The starting design is a 65-residue minibinder that lays a strand, a helix and its C-terminal loop against the strands of a minor capsid protein from an unclassified Caudoviricetes virus.

Target: MAKTYSAVTTATASNIAFQIEVSNVGTISLERSINGTKWVTDRSIEDMFVFSNTAEFNVQGVVVGQKLRFVYENCTEVSFTVLQ

Starting binder: DRRREEFDAKFKTEEEMENAVDFLRKFAEKHDADVEIHLSEVEEDGEKYYVLKAIIDGEFPGVVN

Folding the sequences together gives this model.
């Protein structure tokens, strides 16, 4: 399966909460970027296995203006909620 | 550090279940993990579903709850 991506979140706080519901079986990873073109995987949220469930992530150590996106492999985003 | 995780998933179609099995085997291979797969069918409220039950054992990052 090809990779798909969440909407990009531009940080307005240093701690951001995400709630993501997915269908099917797959993995979720978090990527961060400052410039919006080069993305680096956050090793604390990499290749996390999911199976048609709702995941919550509290992402800390974020700099205001930093961009974040989730990467889905094989699973499909059902809902994506951000709290800053 | 080794972990052992069990999960099950339910699909409306056999094609969806087969795609999930294929991904699970690739995921286990990527992480050199052992995988045990059990497939079945269930009926709920007059609707047939395909069930994947699996155990993943190895050094993989984790399972989201």
């Amino acid at each position: 399966m090809a990779k798909t991506y969440s909407a990009v979140t531009t940080a307005t706080a240093s701690n951001i909460a995400f709630q993501i519901e997915v269908s099917n079986v797959g993995t979720i990873s978090l990527e961060r970027s400052i410039n919006g073109t080069k993305w680096v995987t956050d090793r604390s949220i990499e290749d996390m296995f999911v199976f048609s469930n709702t995941a919550e992530f509290n992402v800390q150590g974020v700099v205001v203006g930093q961009k974040l996106r989730f990467v889905y492999e094989n699973c499909t985003e059902v809902s994506f909620t951000v709290l800053q | 550090d080794r972990r052992r995780e069990e999960f099950d998933a339910k699909f409306k179609t056999e094609e969806e279940m087969e795609n999930a099995v294929d991904f699970l085997r690739k995921f286990a291979e990527k992480h050199d993990a052992d995988v045990e797969i059990h497939l079945s069918e269930v009926e709920e409220d007059g609707e047939k579903y395909y069930v994947l039950k699996a155990i993943i054992d190895g050094e993989f990052p984790g399972v989201v709850n």

The binder's Phe7, Leu24, Phe27 and Ile56 gather around target Phe49, while its Phe23 covers target Val25, Gly26 and Thr27. Binder Lys30 and His31 make polar contacts with target Asp47. All structures and outcomes here are computed predictions, untested by experiment. The best design so far serves as the baseline.

What happens when the binder's loop takes Gly62→Ala and Val64→Asn?

Prediction: binding is stronger, and this becomes the baseline. Position 64 gives up its contacts, but binder Val63 now reaches target Val50, Ala55 and Phe57. Backbone hydrogen bonds to target Phe49 pass from binder positions 62 and 64 to 61 and 63. The loop may sit better this way, though neither substitution can be credited alone.

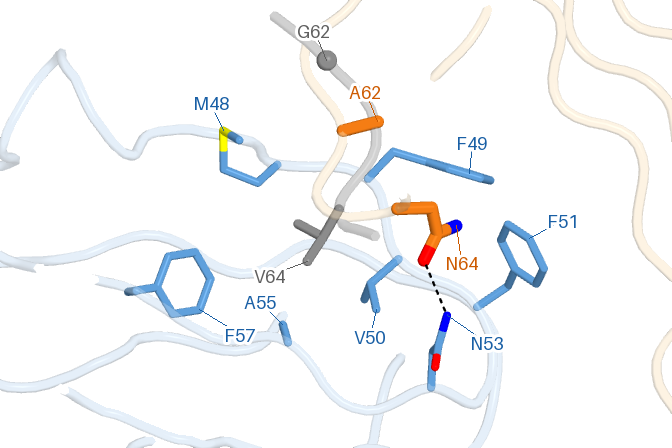
Val64→Asn and Gly62→Ala near target Phe49, Val50 and Ala55, with old side chains gray, new ones orange and target residues blue. Here and below, any dashes link polar atoms that lie close in one sampled model; only those that persist from model to model count as bonds in the text.

How does the binder fare with Phe7→Asp, Pro61→Ile and Val63→Leu?

Prediction: it binds far more weakly. In the first strand, Asp7 keeps target Phe51 but loses Val25 and Phe49. In the loop, Ile61 loses target Asp47, while Leu63 adds target Ile28. A charge on a hydrophobic patch is a plausible cause.

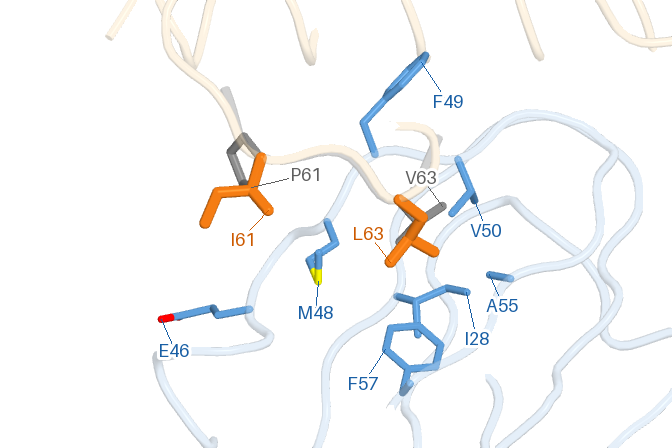
Val63→Leu and Pro61→Ile beside target Met48, Phe49 and Val50.

What about Glu5→Val in the strand, with Leu24→Val and His31→Tyr in the helix?

Prediction: binding strengthens, and all three carry forward. Val5 touches target Phe51 and Val24 touches target Val25, both letting go of Phe49. Tyr31 keeps the hydrogen bond to target Asp47 and also rests against it. Valine may suit the Phe51 ring better than charged glutamate does.

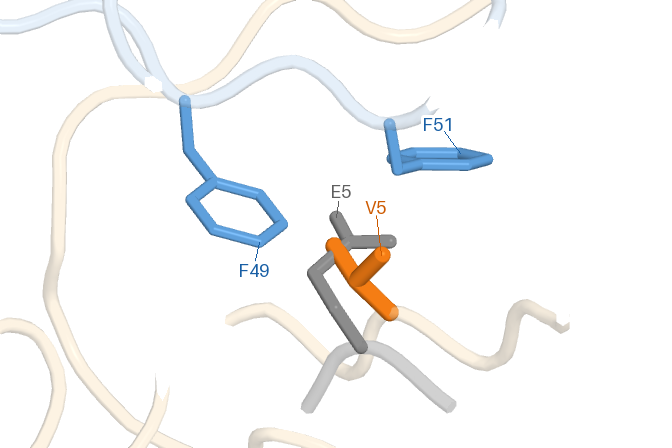
Glu5→Val beside target Phe49 and Phe51.

What do Phe27→Leu and Lys30→His do in the helix?

Prediction: binding is much weaker, with no reliable placement on the target. Phe27 lies against target Thr27 and Phe49 in the baseline, and Lys30 forms a salt bridge with target Asp47. Losing the ring, the charge or both could be responsible.

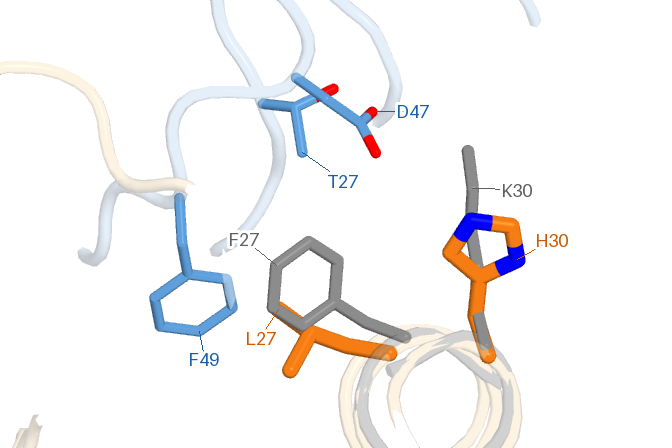
Phe27→Leu and Lys30→His, overlaid on the baseline pose near target Thr27, Asp47 and Phe49.

How do Phe23→Gln, Tyr31→His and Ala62→Gly work together?

Prediction: binding weakens sharply, and the pose is uncertain. Two substitutions restore starting residues, so suspicion falls on position 23, where a polar amide replaces a ring spanning target Val25, Gly26, Thr27, Glu73 and Asn74.

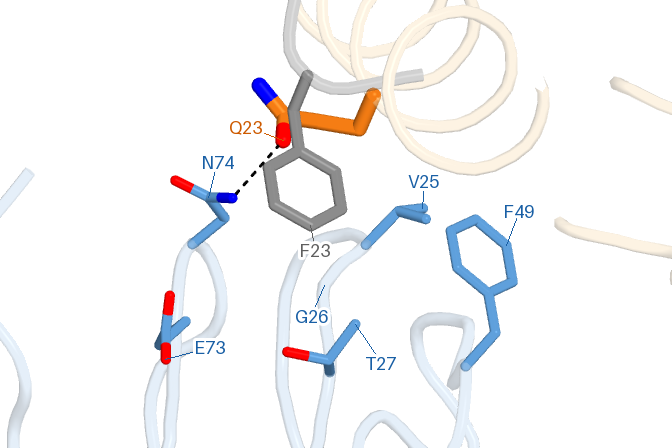
Phe23→Gln near target Val25, Gly26 and Thr27.

What follows from Phe7→Tyr, Phe27→Ile and Tyr31→Phe?

Prediction: far weaker binding, without a dependable pose. The design adds a hydroxyl near hydrophobic target residues, removes a ring from target Phe49, and deletes a hydroxyl near target Asp47. Any of these might contribute.

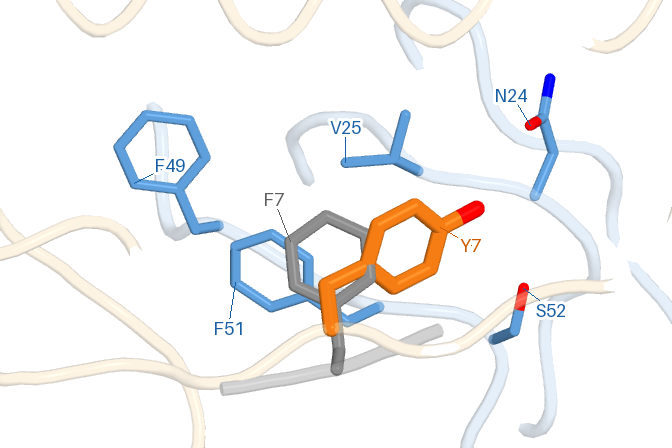
Phe7→Tyr among target Val25, Phe49 and Phe51.

What does Val5→Glu do alone?

Prediction: binding is weaker. Valine sits against target Phe51, whereas glutamate only grazes it. This reversal isolates position 5 and supports the idea that a nonpolar side chain suits that ring.

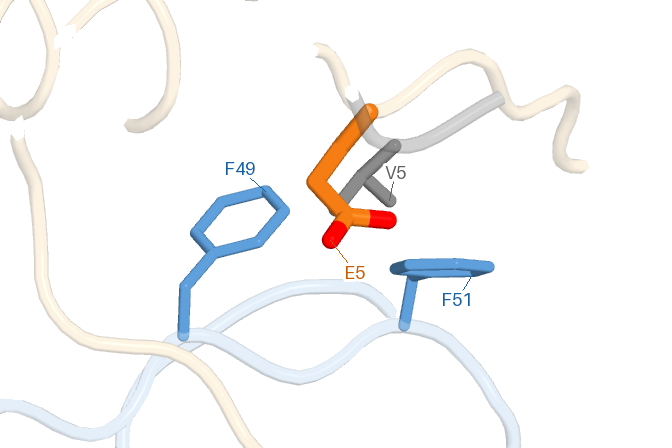
Val5→Glu beside target Phe49 and Phe51.

And Phe23→His, exchanging one ring for another?

Prediction: binding falls steeply. His23 retains target Gly26, Glu73 and Asn74 but loses Val25 and Thr27. Binder Phe11 also parts from target Asn24, and binder Val24 from target Val25. Glycine leaves its backbone exposed, and a broad hydrophobic ring probably covers this patch better than a smaller, polar one.

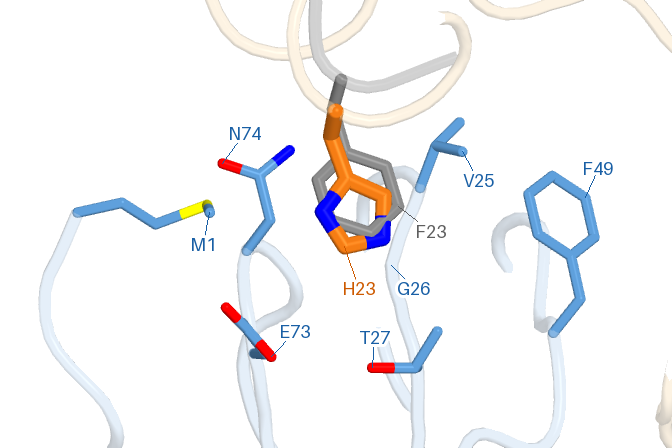
Phe23→His near target Val25, Gly26, Thr27 and Asn74.

Where do Glu6→Asn, Ala20→Val and Phe23→Glu lead?

Prediction: to much weaker binding and no trustworthy pose. In the baseline, Glu6 only brushes target Phe51, and Ala20 skims target Asn24, Val25 and Asn74. Putting a charge in place of the well-packed Phe23 seems the likeliest cause.

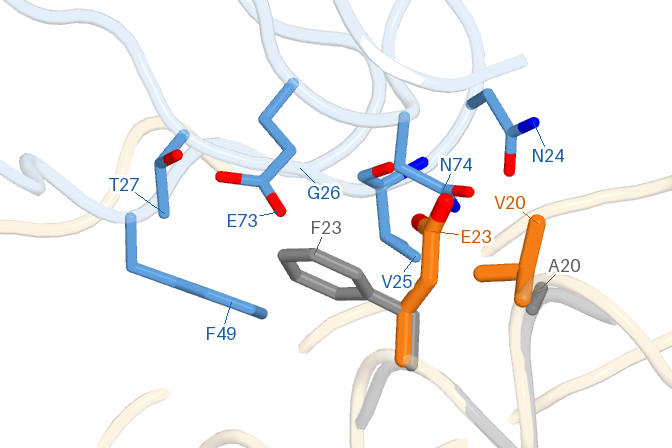
Phe23→Glu and Ala20→Val, overlaid on the baseline pose near target Asn24, Val25 and Gly26.

What if the loop takes Phe60→Lys, Pro61→Glu and Val63→Met?

Prediction: binding is far weaker. The binder shifts, and none of the three positions holds a stable contact, so their packing and backbone hydrogen bonds with target Phe49 disappear. Two new charges may be hard to accommodate along this largely hydrophobic stretch.

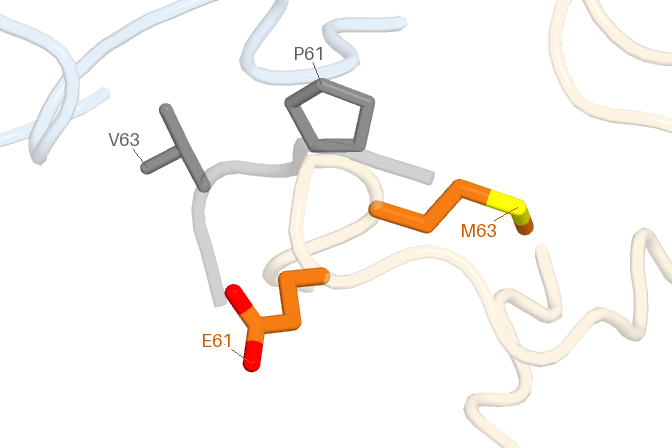
Val63→Met and Pro61→Glu, with the old binder overlaid on the new pose and no target residue close enough to draw.

How does Phe60→Trp fare by itself?

Prediction: much weaker binding. Phe60 rests on target Phe49, but Trp60 merely grazes target Asp47. The pose moves, and binder Phe11, Val24 and Pro61 lose contacts, despite new ones elsewhere with target Met1 and Val25. The larger ring may not fit.

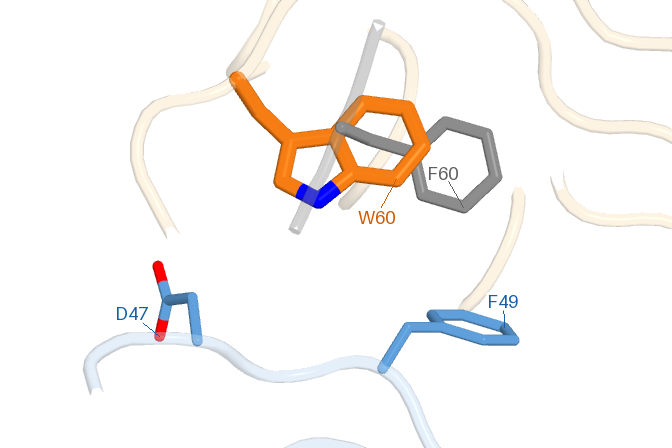
Phe60→Trp near target Asp47 and Phe49.

What comes of restoring starting residues with Val24→Leu, Tyr31→His and Ala62→Gly?

Prediction: binding is about the same, and the baseline stays. Leu24 touches target Phe49 instead of Val25, His31 contacts target Asp47 as tyrosine does, and position 62 remains peripheral. This suggests that the earlier gains owe more to positions 5 and 64.

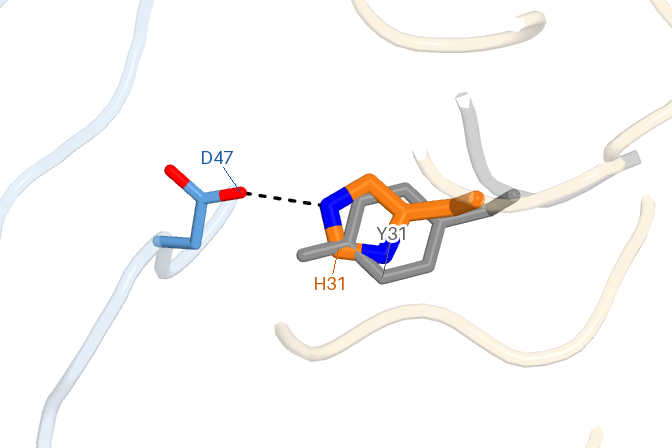
Tyr31→His beside target Asp47.

What is the effect of Ala20→Leu, Phe27→Asn and Pro61→Tyr?

Prediction: binding drops greatly, and the binder cannot be placed with confidence. Asn27 removes a ring from target Thr27 and Phe49, Tyr61 replaces a compact proline beside target Asp47 and Met48, and Leu20 adds bulk to the helix. Their effects cannot be separated.

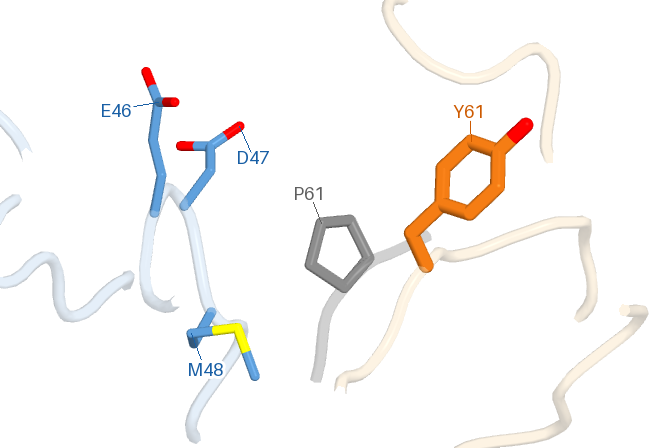
Pro61→Tyr, overlaid on the baseline pose near target Glu46, Asp47 and Met48.

How does the strand respond to Phe7→Val?

Prediction: binding weakens. Val7 still touches target Phe49 and Phe51 but misses Val25, as does binder Val24. New contacts, including a hydrogen bond from binder Asn19 to target Asn74, apparently cannot replace the ring's reach.

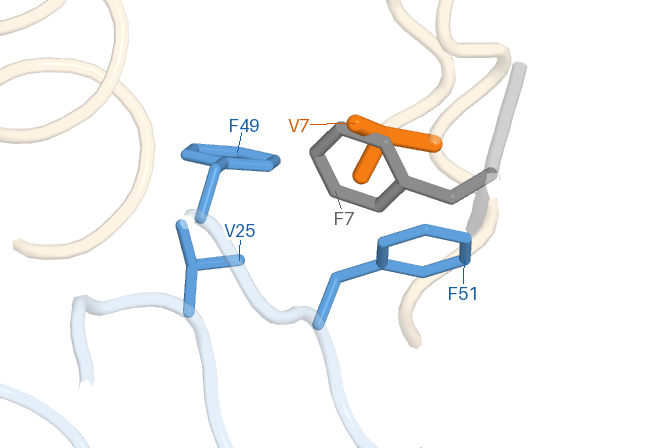
Phe7→Val among target Val25, Phe49 and Phe51.

And to Phe7→Leu?

Prediction: binding is far weaker than the baseline's. Leucine likewise keeps target Phe49 and Phe51 and loses Val25, and binder Phe11 also leaves target Asn24. Hydrophobicity alone seems insufficient here, though the contacts do not clearly explain why leucine costs more than valine.

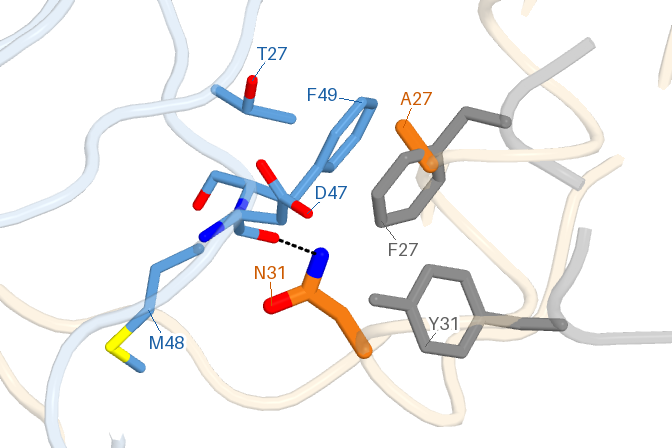
Phe27→Ala and Tyr31→Asn near target Thr27, Asp47 and Phe49.

That figure belongs to a separate design, which precedes Phe7→Leu: what do Phe27→Ala and Tyr31→Asn do to the same baseline?

Prediction: binding is much weaker, and no reliable pose emerges. The helix loses one ring against target Thr27 and Phe49 and another against target Asp47. Every design replacing Phe27 fares badly, which implicates it, although it is never changed alone.

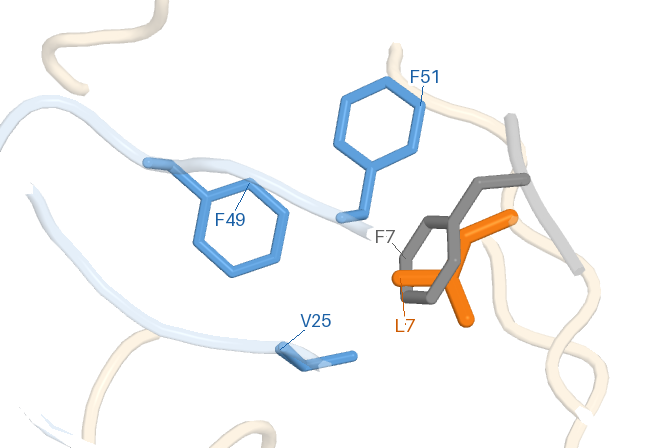
Phe7→Leu among target Val25, Phe49 and Phe51.

What does Ala9→Val do in the first strand?

Prediction: binding is stronger, giving a new baseline. Ala9 scarcely reaches target Ser52, whereas Val9 settles against target Asn24, Phe51 and Ser52. The branched side chain, well suited to strands, probably fills space that alanine leaves open.

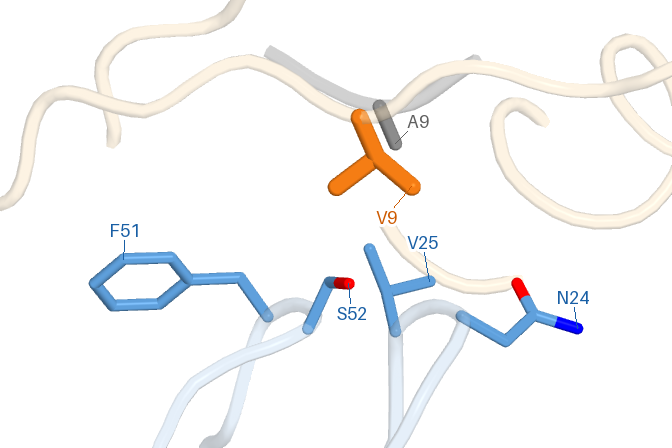
Ala9→Val beside target Asn24, Phe51 and Ser52.

What about Pro61→Phe in the loop?

Prediction: weaker binding. Phe61 keeps the contact with target Met48 and the backbone hydrogen bond to Phe49, but loses Asp47. Proline's compact, rigid ring may help shape the loop to this surface.

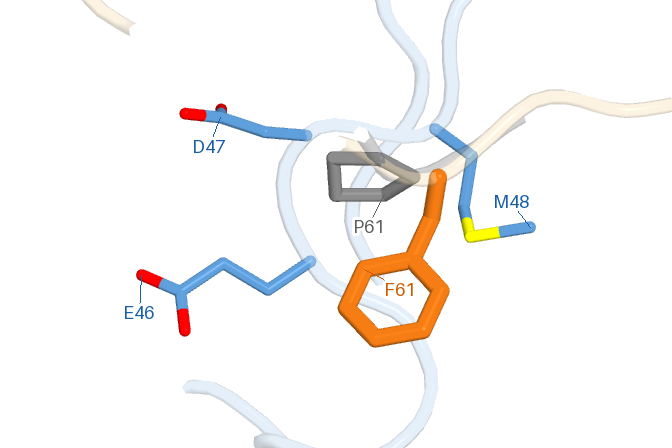
Pro61→Phe near target Glu46, Asp47 and Met48.

The best design overall carries Glu5→Val, Ala9→Val, Leu24→Val, His31→Tyr, Gly62→Ala and Val64→Asn. Its predicted binding is far stronger than the starting design's, and its interface is modelled with confidence.

Final binder: DRRRVEFDVKFKTEEEMENAVDFVRKFAEKYDADVEIHLSEVEEDGEKYYVLKAIIDGEFPAVNN

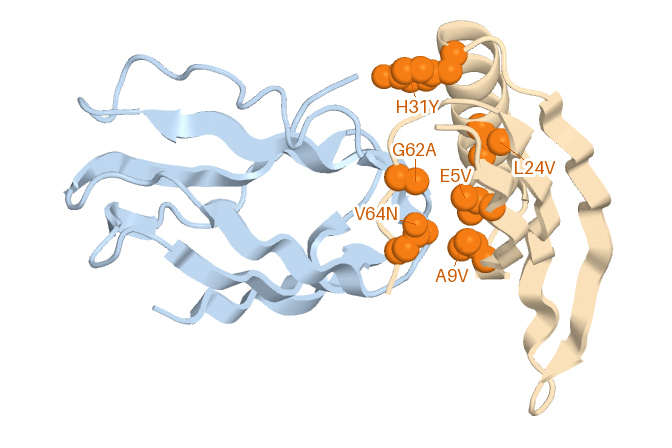
The final complex, with the target pale blue, the binder pale orange and side chains that differ from the start as orange spheres.

For this target, the predictions favor close hydrophobic cover of its Val25, Phe49 and Phe51. On the binder, that means phenylalanine at 7 and 23, probably also at 27, and valines at 5 and 9 beside target Phe51. They favor a loop that retains Phe60 and pairs with the backbone of target Phe49 through Pro61 and Val63. Near target Asp47, the best designs keep binder Lys30 and a hydrogen-bonding tyrosine or histidine at 31, while binder positions 24 and 62 appear to tolerate modest changes. The predictions argue against shrinking Phe7, making position 23 polar, placing charges on the hydrophobic face, or putting bulkier rings at 60 and 61.